# Swapping side chains on a minibinder for a cyclic nucleotide-binding protein

Our target was a cyclic nucleotide-binding protein from Vibrionaceae.

Target sequence: MKNIESVCSFFEGLGITHPERYFSTFSTSLVDESCVLLRQGEEQTHAFYLVSGILKACHYSDSGVERCKEFYFPQSLCILFSSWIEHRESSYQIESLTKVEFIKVPMSMLNSQEWVNTKIQLLEQQLLYKEKKESFFLLNTHEERYKHLVNDFPHWVKHLTSVDIANYMGISPVSLSRIKNRINNC

Starting binder: SSIFSDISSAFEKAAPNYDFDDKEAKKEAASAFSESEDFAELRKKYSGPDIQDFNFALNFLFLGIL

In silico complex, binder last:
């Protein structure tokens, strides 16, 4: 009962009236860290609503190189939107980073007539999110991204090494050192 | 205070001895943060139309350290 309260509150915020009528028979699933919820190359037929823990969406190359594109936190809905919209396999695997408690929400429910306005809101939120990410990386130089990090995450930055900061920014440590010198010598 | 500042402060409070050189310590810190009362409060504070900014800030930080 308590575990469905979170998913009900989430979808009530997206305009579903009386959400317990849809979720009263749902149960939570619990998995340990490093468990695969959706294998790379599979179609996502259920969204995953996170009650606790962290999920990640990653791609694995033929040589096993991991590239992670997204982390999902509690009280969020994990969807690979291209898989959902196009009804086809995803290039990304979904797996638990930590121990995770979640609820499987069928895409058939999200695609139903009763949920059309909620689906529109989910799609609009995702579009705006992706545009924000695109704009941030397109419109900011490496120096501007570093300034955002320092200004907005001062407590965070003091716990990072120069290598961590450089990796975070997608630049070399030499490039980061040059940026730091320019900012400190202004 | 900004979304980024709020997240950074909550993470530091949840994981004050965070070791950025240890992959398992990074996962434990992330787990402790996600289970914290501060995270739950921030998630409520940045709900509705603000969720996109919250998710961006979370991923901006965590893609860099994990």
């Amino acid at each position: 009962m308590k575990n469905i309260e979170s998913v009900c509150s989430f979808f009530e915020g997206l305009g579903i009236t009386h959400p317990e009528r849809y979720f009263s028979t749902f149960s939570t699933s619990l998995v340990d860290e490093s468990c695969v919820l959706l294998r790379q190359g599979e179609e996502q037929t259920h969204a995953f609503y996170l009650v606790s823990g962290i999920l990640k969406a990653c791609h694995y190359s033929d040589s096993g190189v991991e590239r992670c594109k997204e982390f999902y936190f509690p009280q969020s809905l994990c969807i690979l939107f291209s898989s959902w919209i196009e009804h086809r396999e995803s290039s990304y695997q979904i797996e638990s980073l930590t121990k995770v408690e979640f609820i499987k929400v069928p895409m058939s429910m999200l695609n139903s007539q009763e949920w059309v306005n909620t689906k529109i809101q989910l799609l609009e939120q995702q579009l705006l999110y992706k545009e924000k990410k695109e704009s941030f990386f397109l419109l900011n130089t490496h120096e501007e991204r570093y300034k955002h990090l320092v200004n907005d995450f001062p407590h965070w930055v003091k716990h990072l090494t120069s290598v961590d900061i450089a990796n975070y920014m997608g630049i070399s440590p030499v490039s980061l050192s040059r940026i730091k010198n320019r900012i400190n010598n202004c | 205070s900004s979304i980024f500042s709020d997240i950074s402060s909550a993470f530091e409070k949840a994981a004050p001895n965070y070791d950025f050189d240890d992959k398992e310590a990074k996962k434990e810190a992330a787990s402790a943060f996600s289970e914290s009362e501060d995270f739950a409060e921030l998630r409520k504070k940045y709900s509705g139309p603000d969720i996109q900014d919250f998710n961006f800030a979370l991923n901006f930080l965590f893609l860099g350290i994990l």

All structures and outcomes here were predicted by computation, not measured.

## p.Asn55Met

We began in the binder's fourth helix, where Asn55 rested against target Tyr129. Swapping in methionine was computed to be neutral. It simply kept that contact, so the baseline, our best design so far, remained the starting sequence.

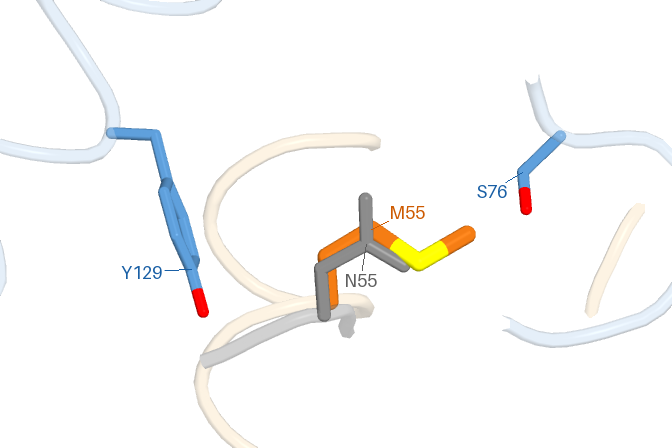
Here is p.Asn55Met, with the old side chain gray, the new one orange, and target Ser76 and Tyr129 blue. The close-ups each come from a single predicted structure, whose polar contacts are dashed; the text goes by what most predictions agree on, which may be fewer bonds.

## p.Ser5Tyr + p.Gly48Gln

Ser5, in the binder's first helix, grazed target Asp152, while loop residue Gly48 had no regular partner. The pair was expected to leave affinity about the same, and was dropped. Yet Tyr5 hydrogen-bonded to target Asp152 and His155, and Gln48 to target Gln125. Perhaps those bonds merely replaced bonds to water.

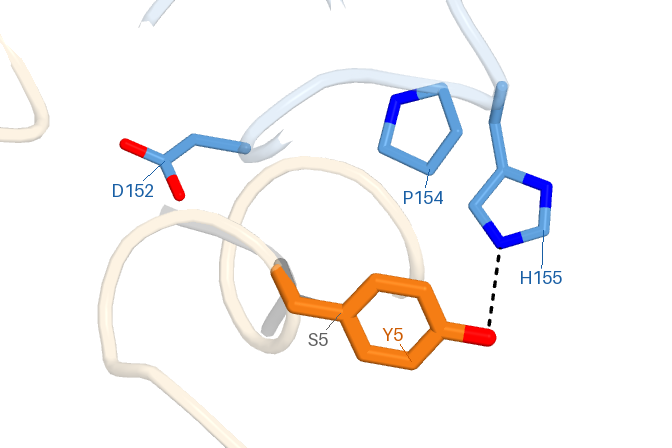
The p.Ser5Tyr swap appears beside target Asp152, Pro154 and His155.

## p.Glu24Asp

In the second helix, binder Glu24 sat near another negative charge, target Glu33. Shortening it made no appreciable computed difference, and the baseline stood. Asp24 no longer approached Glu33, which suggested that the repulsion had cost little.

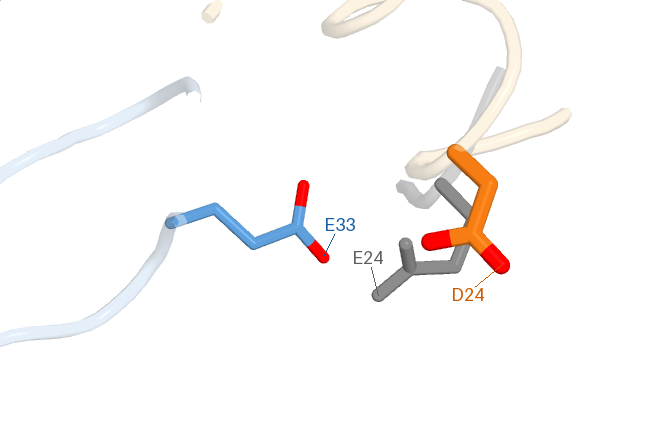
This view shows p.Glu24Asp with target Glu33.

## p.Leu66Val

The binder's terminal Leu66 lay against target Phe71 and Leu97. Valine was computed to be neutral and was not kept. It reached the same partners, so a smaller hydrophobic group apparently sufficed.

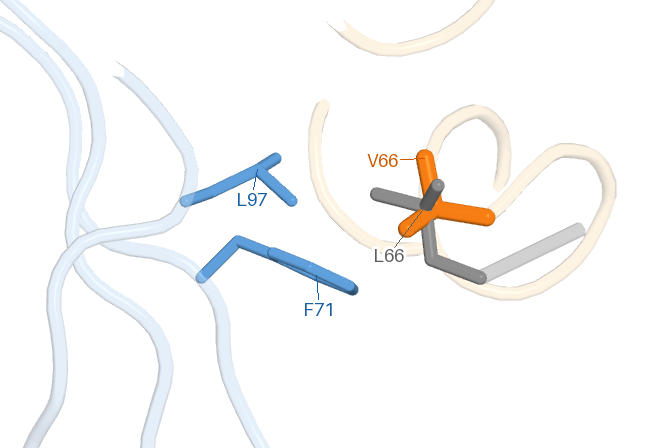
Target Phe71 and Leu97 accompany p.Leu66Val.

## p.Arg43Phe + p.Asp53Lys

Binder Arg43, in helix three, hydrogen-bonded to the backbone of target Gln75, and Asp53, in helix four, formed a salt bridge with target Lys132. This step was expected to reduce affinity and was rejected. Both interactions vanished, although Phe43 touched target Phe73 and Gln75. Placing Lys53 against a like charge plausibly hurt, but neither swap was tested alone.

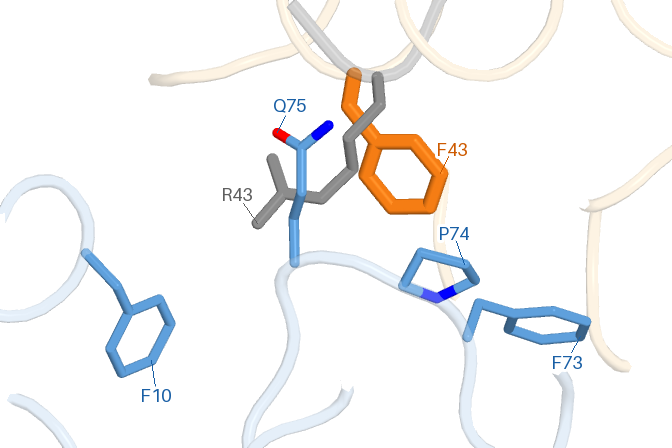
Here p.Arg43Phe is drawn with target Phe10, Phe73, Pro74 and Gln75.

## p.Phe11Val + p.Phe60Ile

Binder Phe11, in helix one, lacked a consistent partner; Phe60, in helix four, met target Phe136, Phe153 and Tyr168. Together the swaps were computed to be neutral, leaving the baseline alone. Ile60 settled against target Phe136 and Phe137, perhaps trading one hydrophobic fit for another.

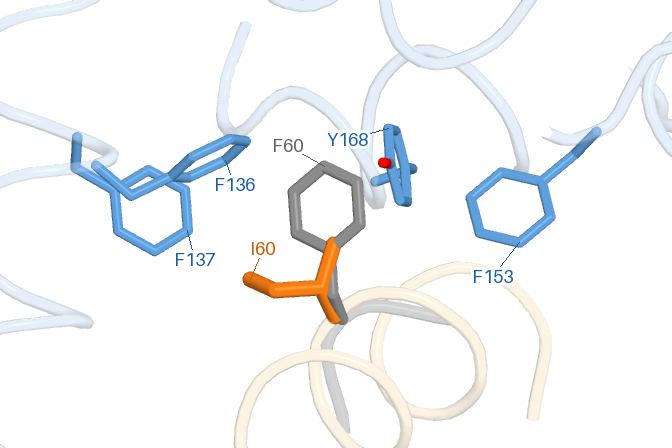
We see p.Phe60Ile among target Phe136, Phe137, Phe153 and Tyr168.

## p.Ser34Pro + p.Gly48Met

Binder Ser34, in helix two, nestled against target Ile54 and Pro74, while the loop's Gly48 made no lasting contact. The combination was computed to be strongly unfavorable and was discarded. No reliable bound arrangement emerged, so there were no contacts to read. Proline, which disrupts helices, was the likelier culprit, though it was not isolated.

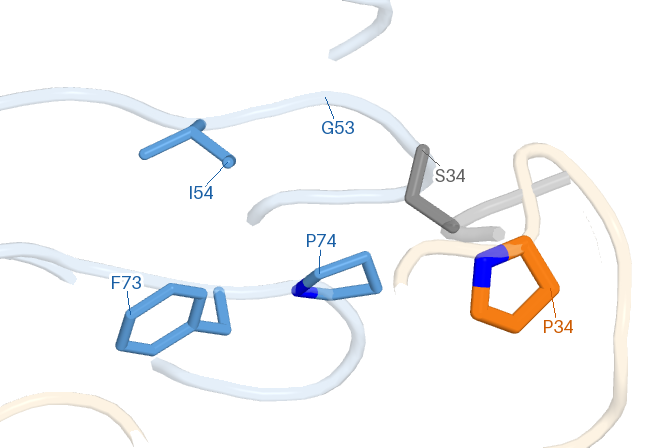
The p.Ser34Pro site is shown with target Gly53, Ile54, Phe73 and Pro74.

## p.Asn55Gln

We returned to binder Asn55, beside target Tyr129. Glutamine was expected to enhance affinity, and it entered the baseline. It kept that contact and added a hydrogen bond to target Glu70, while the backbone of binder Leu61 bonded to target Tyr168. Reach and polarity probably both mattered: asparagine was shorter, and methionine lacked the amide.

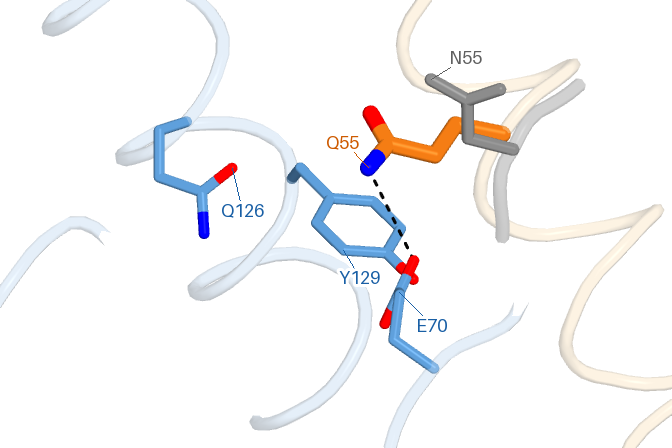
Target Glu70, Gln126 and Tyr129 frame p.Asn55Gln.

## p.Asn59His

One helical turn along, binder Asn59 hydrogen-bonded to target Glu70 and the backbone of target Phe71. Histidine was computed to be unfavorable, so asparagine stayed. His59 bonded to target Glu70 and Lys133 but lost the backbone bond, and binder Leu63 left target Cys68 and Lys69. The ring probably fitted this strand less well than the compact amide.

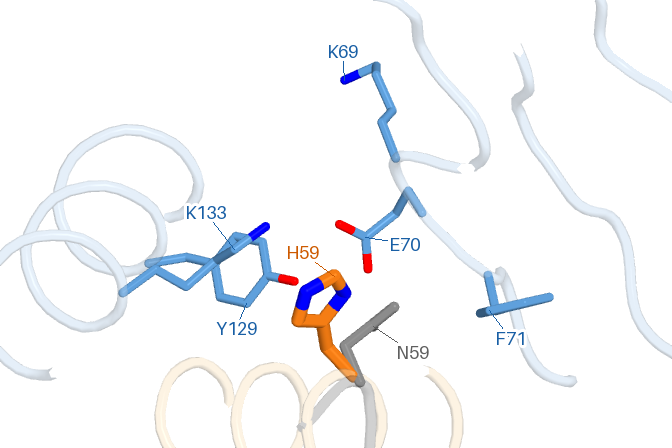
Here is p.Asn59His with target Lys69, Glu70, Phe71, Tyr129 and Lys133.

## p.Phe20Asp + p.Leu61Ile

Phe20, in a binder loop, touched target His159 and Leu160; Leu61, in helix four, leaned on target Phe153 and Trp156. Expected to reduce affinity, this pair was set aside. Asp20 found no stable partner, and Ile61 kept Phe153 but lost Trp156 and the backbone bond to target Tyr168. Lost hydrophobic contact at either site could have been responsible.

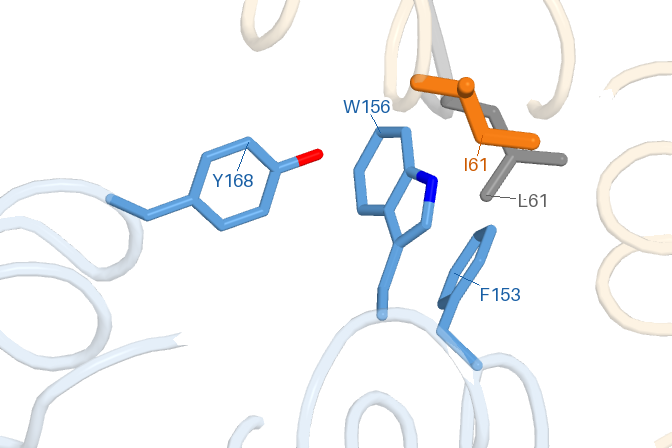
This view places p.Leu61Ile by target Phe153, Trp156 and Tyr168.

## p.Leu66Ile

This step revisited binder Leu66, against target Phe71 and Leu97. Expected affinity hardly moved with isoleucine, and leucine stayed. Like valine, it preserved those contacts, suggesting that exact shape mattered little here.

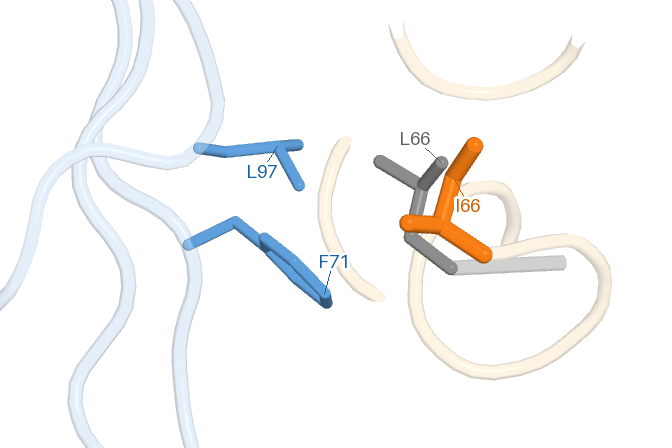
The p.Leu66Ile swap appears with target Phe71 and Leu97.

## p.Phe56Lys

In helix four, binder Phe56 lay along a target helix, touching Tyr129, Lys132, Lys133 and Phe136. Lysine was computed to be unfavorable and went no further. It retained only Tyr129, and binder Phe60 also lost target Phe136. A flexible, positive side chain was probably a poor substitute for a broad ring beside the target's lysines.

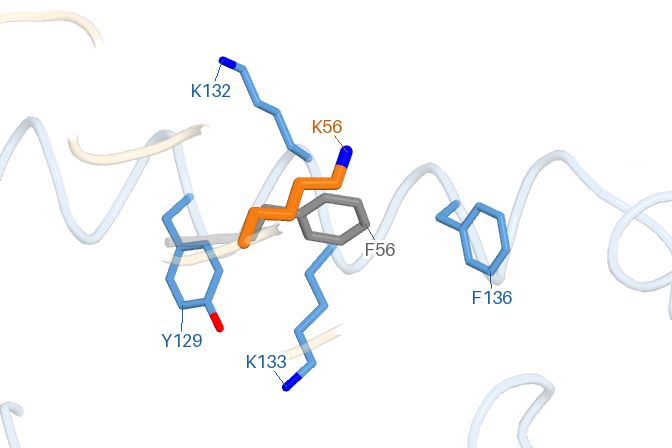
Target Tyr129, Lys132, Lys133 and Phe136 are drawn around p.Phe56Lys.

## p.Glu12Tyr

Binder Glu12, in helix one, contacted target His155. With tyrosine, affinity was expected to stay about level, so the baseline held. The ring added target Trp156 to that contact; the structure did not explain why this brought no benefit.

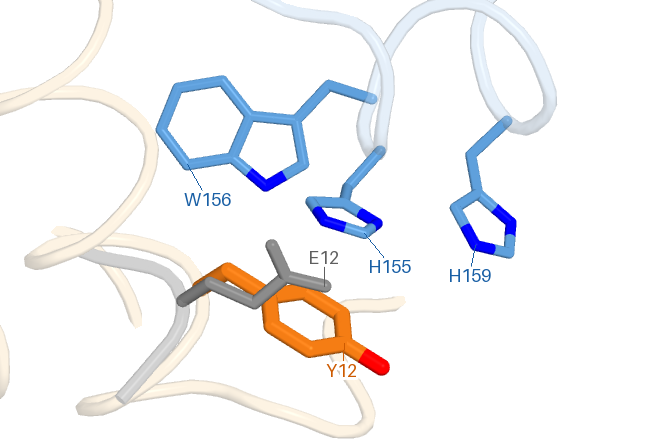
We see p.Glu12Tyr near target His155, Trp156 and His159.

## p.Phe39Tyr + p.Gln52Val

Binder Phe39, in helix three, rested on target Phe73 and Pro74, while Gln52, in helix four, met target Gln125, Leu128 and Tyr129. This step was computed to be favorable, and both swaps joined the baseline. Each kept its neighbors, and Tyr39 added a hydrogen bond to the backbone of target Pro74. That bond may have helped, as may valine's nonpolar surface, but we could not separate them.

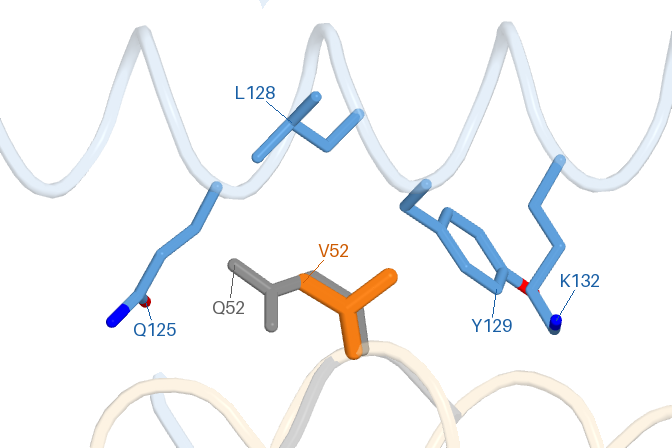
Here p.Gln52Val is shown with target Gln125, Leu128, Tyr129 and Lys132.

## p.Ser34Ala

Binder Ser34 still sat against target Ile54 and Pro74. Alanine was expected to enhance affinity and was carried forward. The contacts were unchanged, so they offered no direct explanation. Alanine plausibly suited these nonpolar neighbors and, unlike proline, supported the helix.

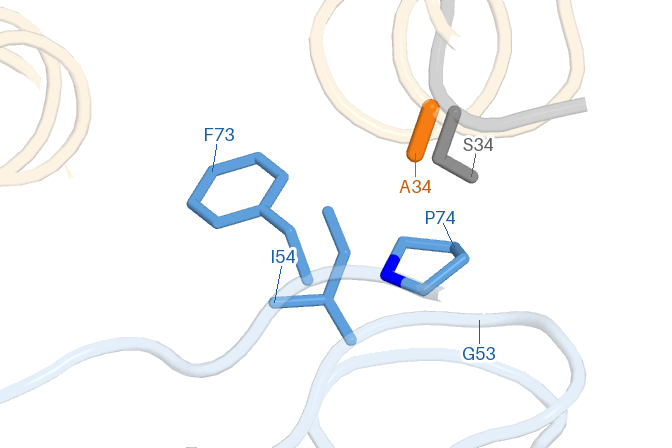
Target Gly53, Ile54, Phe73 and Pro74 accompany p.Ser34Ala.

## p.Gly64Leu

Late in helix four, binder Gly64 only brushed target Asp164 and Tyr168. Leucine was computed to be neutral and was not adopted. It reached target Leu149, Leu160 and Tyr168, but binder Ser8 and Phe62 lost target Trp156, possibly offsetting the gain.

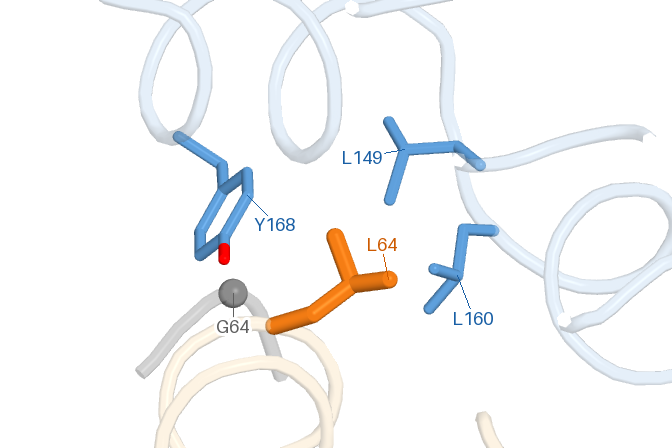
This view shows p.Gly64Leu with target Leu149, Leu160 and Tyr168.

## p.Ser34Ala + p.Phe39Tyr + p.Gln52Val + p.Asn55Gln

The best design carried these four swaps and was computed to be far more favorable than the start.

Final binder: SSIFSDISSAFEKAAPNYDFDDKEAKKEAASAFAESEDYAELRKKYSGPDIVDFQFALNFLFLGIL

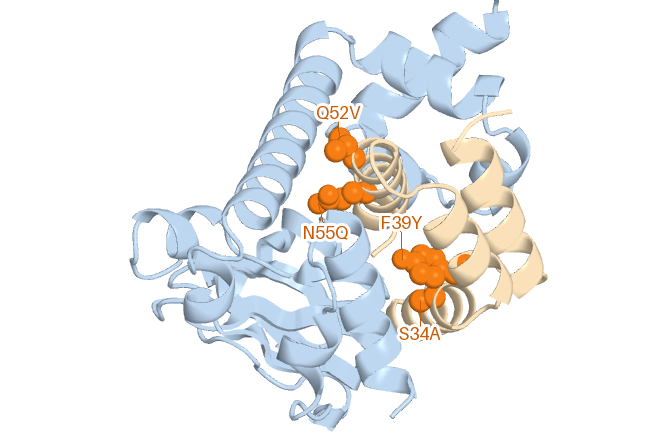
The whole complex shows the target in pale blue, the binder in pale orange, and the changed side chains as orange spheres.

So what did the predictions favor? Much of the interface ran through the binder's fourth helix. It offered an aromatic ring at 56 for the target's Tyr129 to Phe136 stretch, glutamine at 55 for target Glu70, and asparagine at 59 for the backbone of target Phe71. Hydrophobic side chains at 60 through 63 covered target aromatics, including Phe71, Phe73, Trp156 and Tyr168, while Asp53 paired with target Lys132.

Around target Pro74, the predictions favored a small, helix-friendly residue at binder position 34. Tyrosine at 39 and valine at 52 were supported only as a pair, and position 66 accepted each branched hydrophobic residue tried.

They argued against lysine at binder position 56 and histidine at 59. Less certainly, because the swaps came paired, they disfavored proline at 34, removing the polar interactions at 43 and 53, and giving up hydrophobic contact at 20 and 61.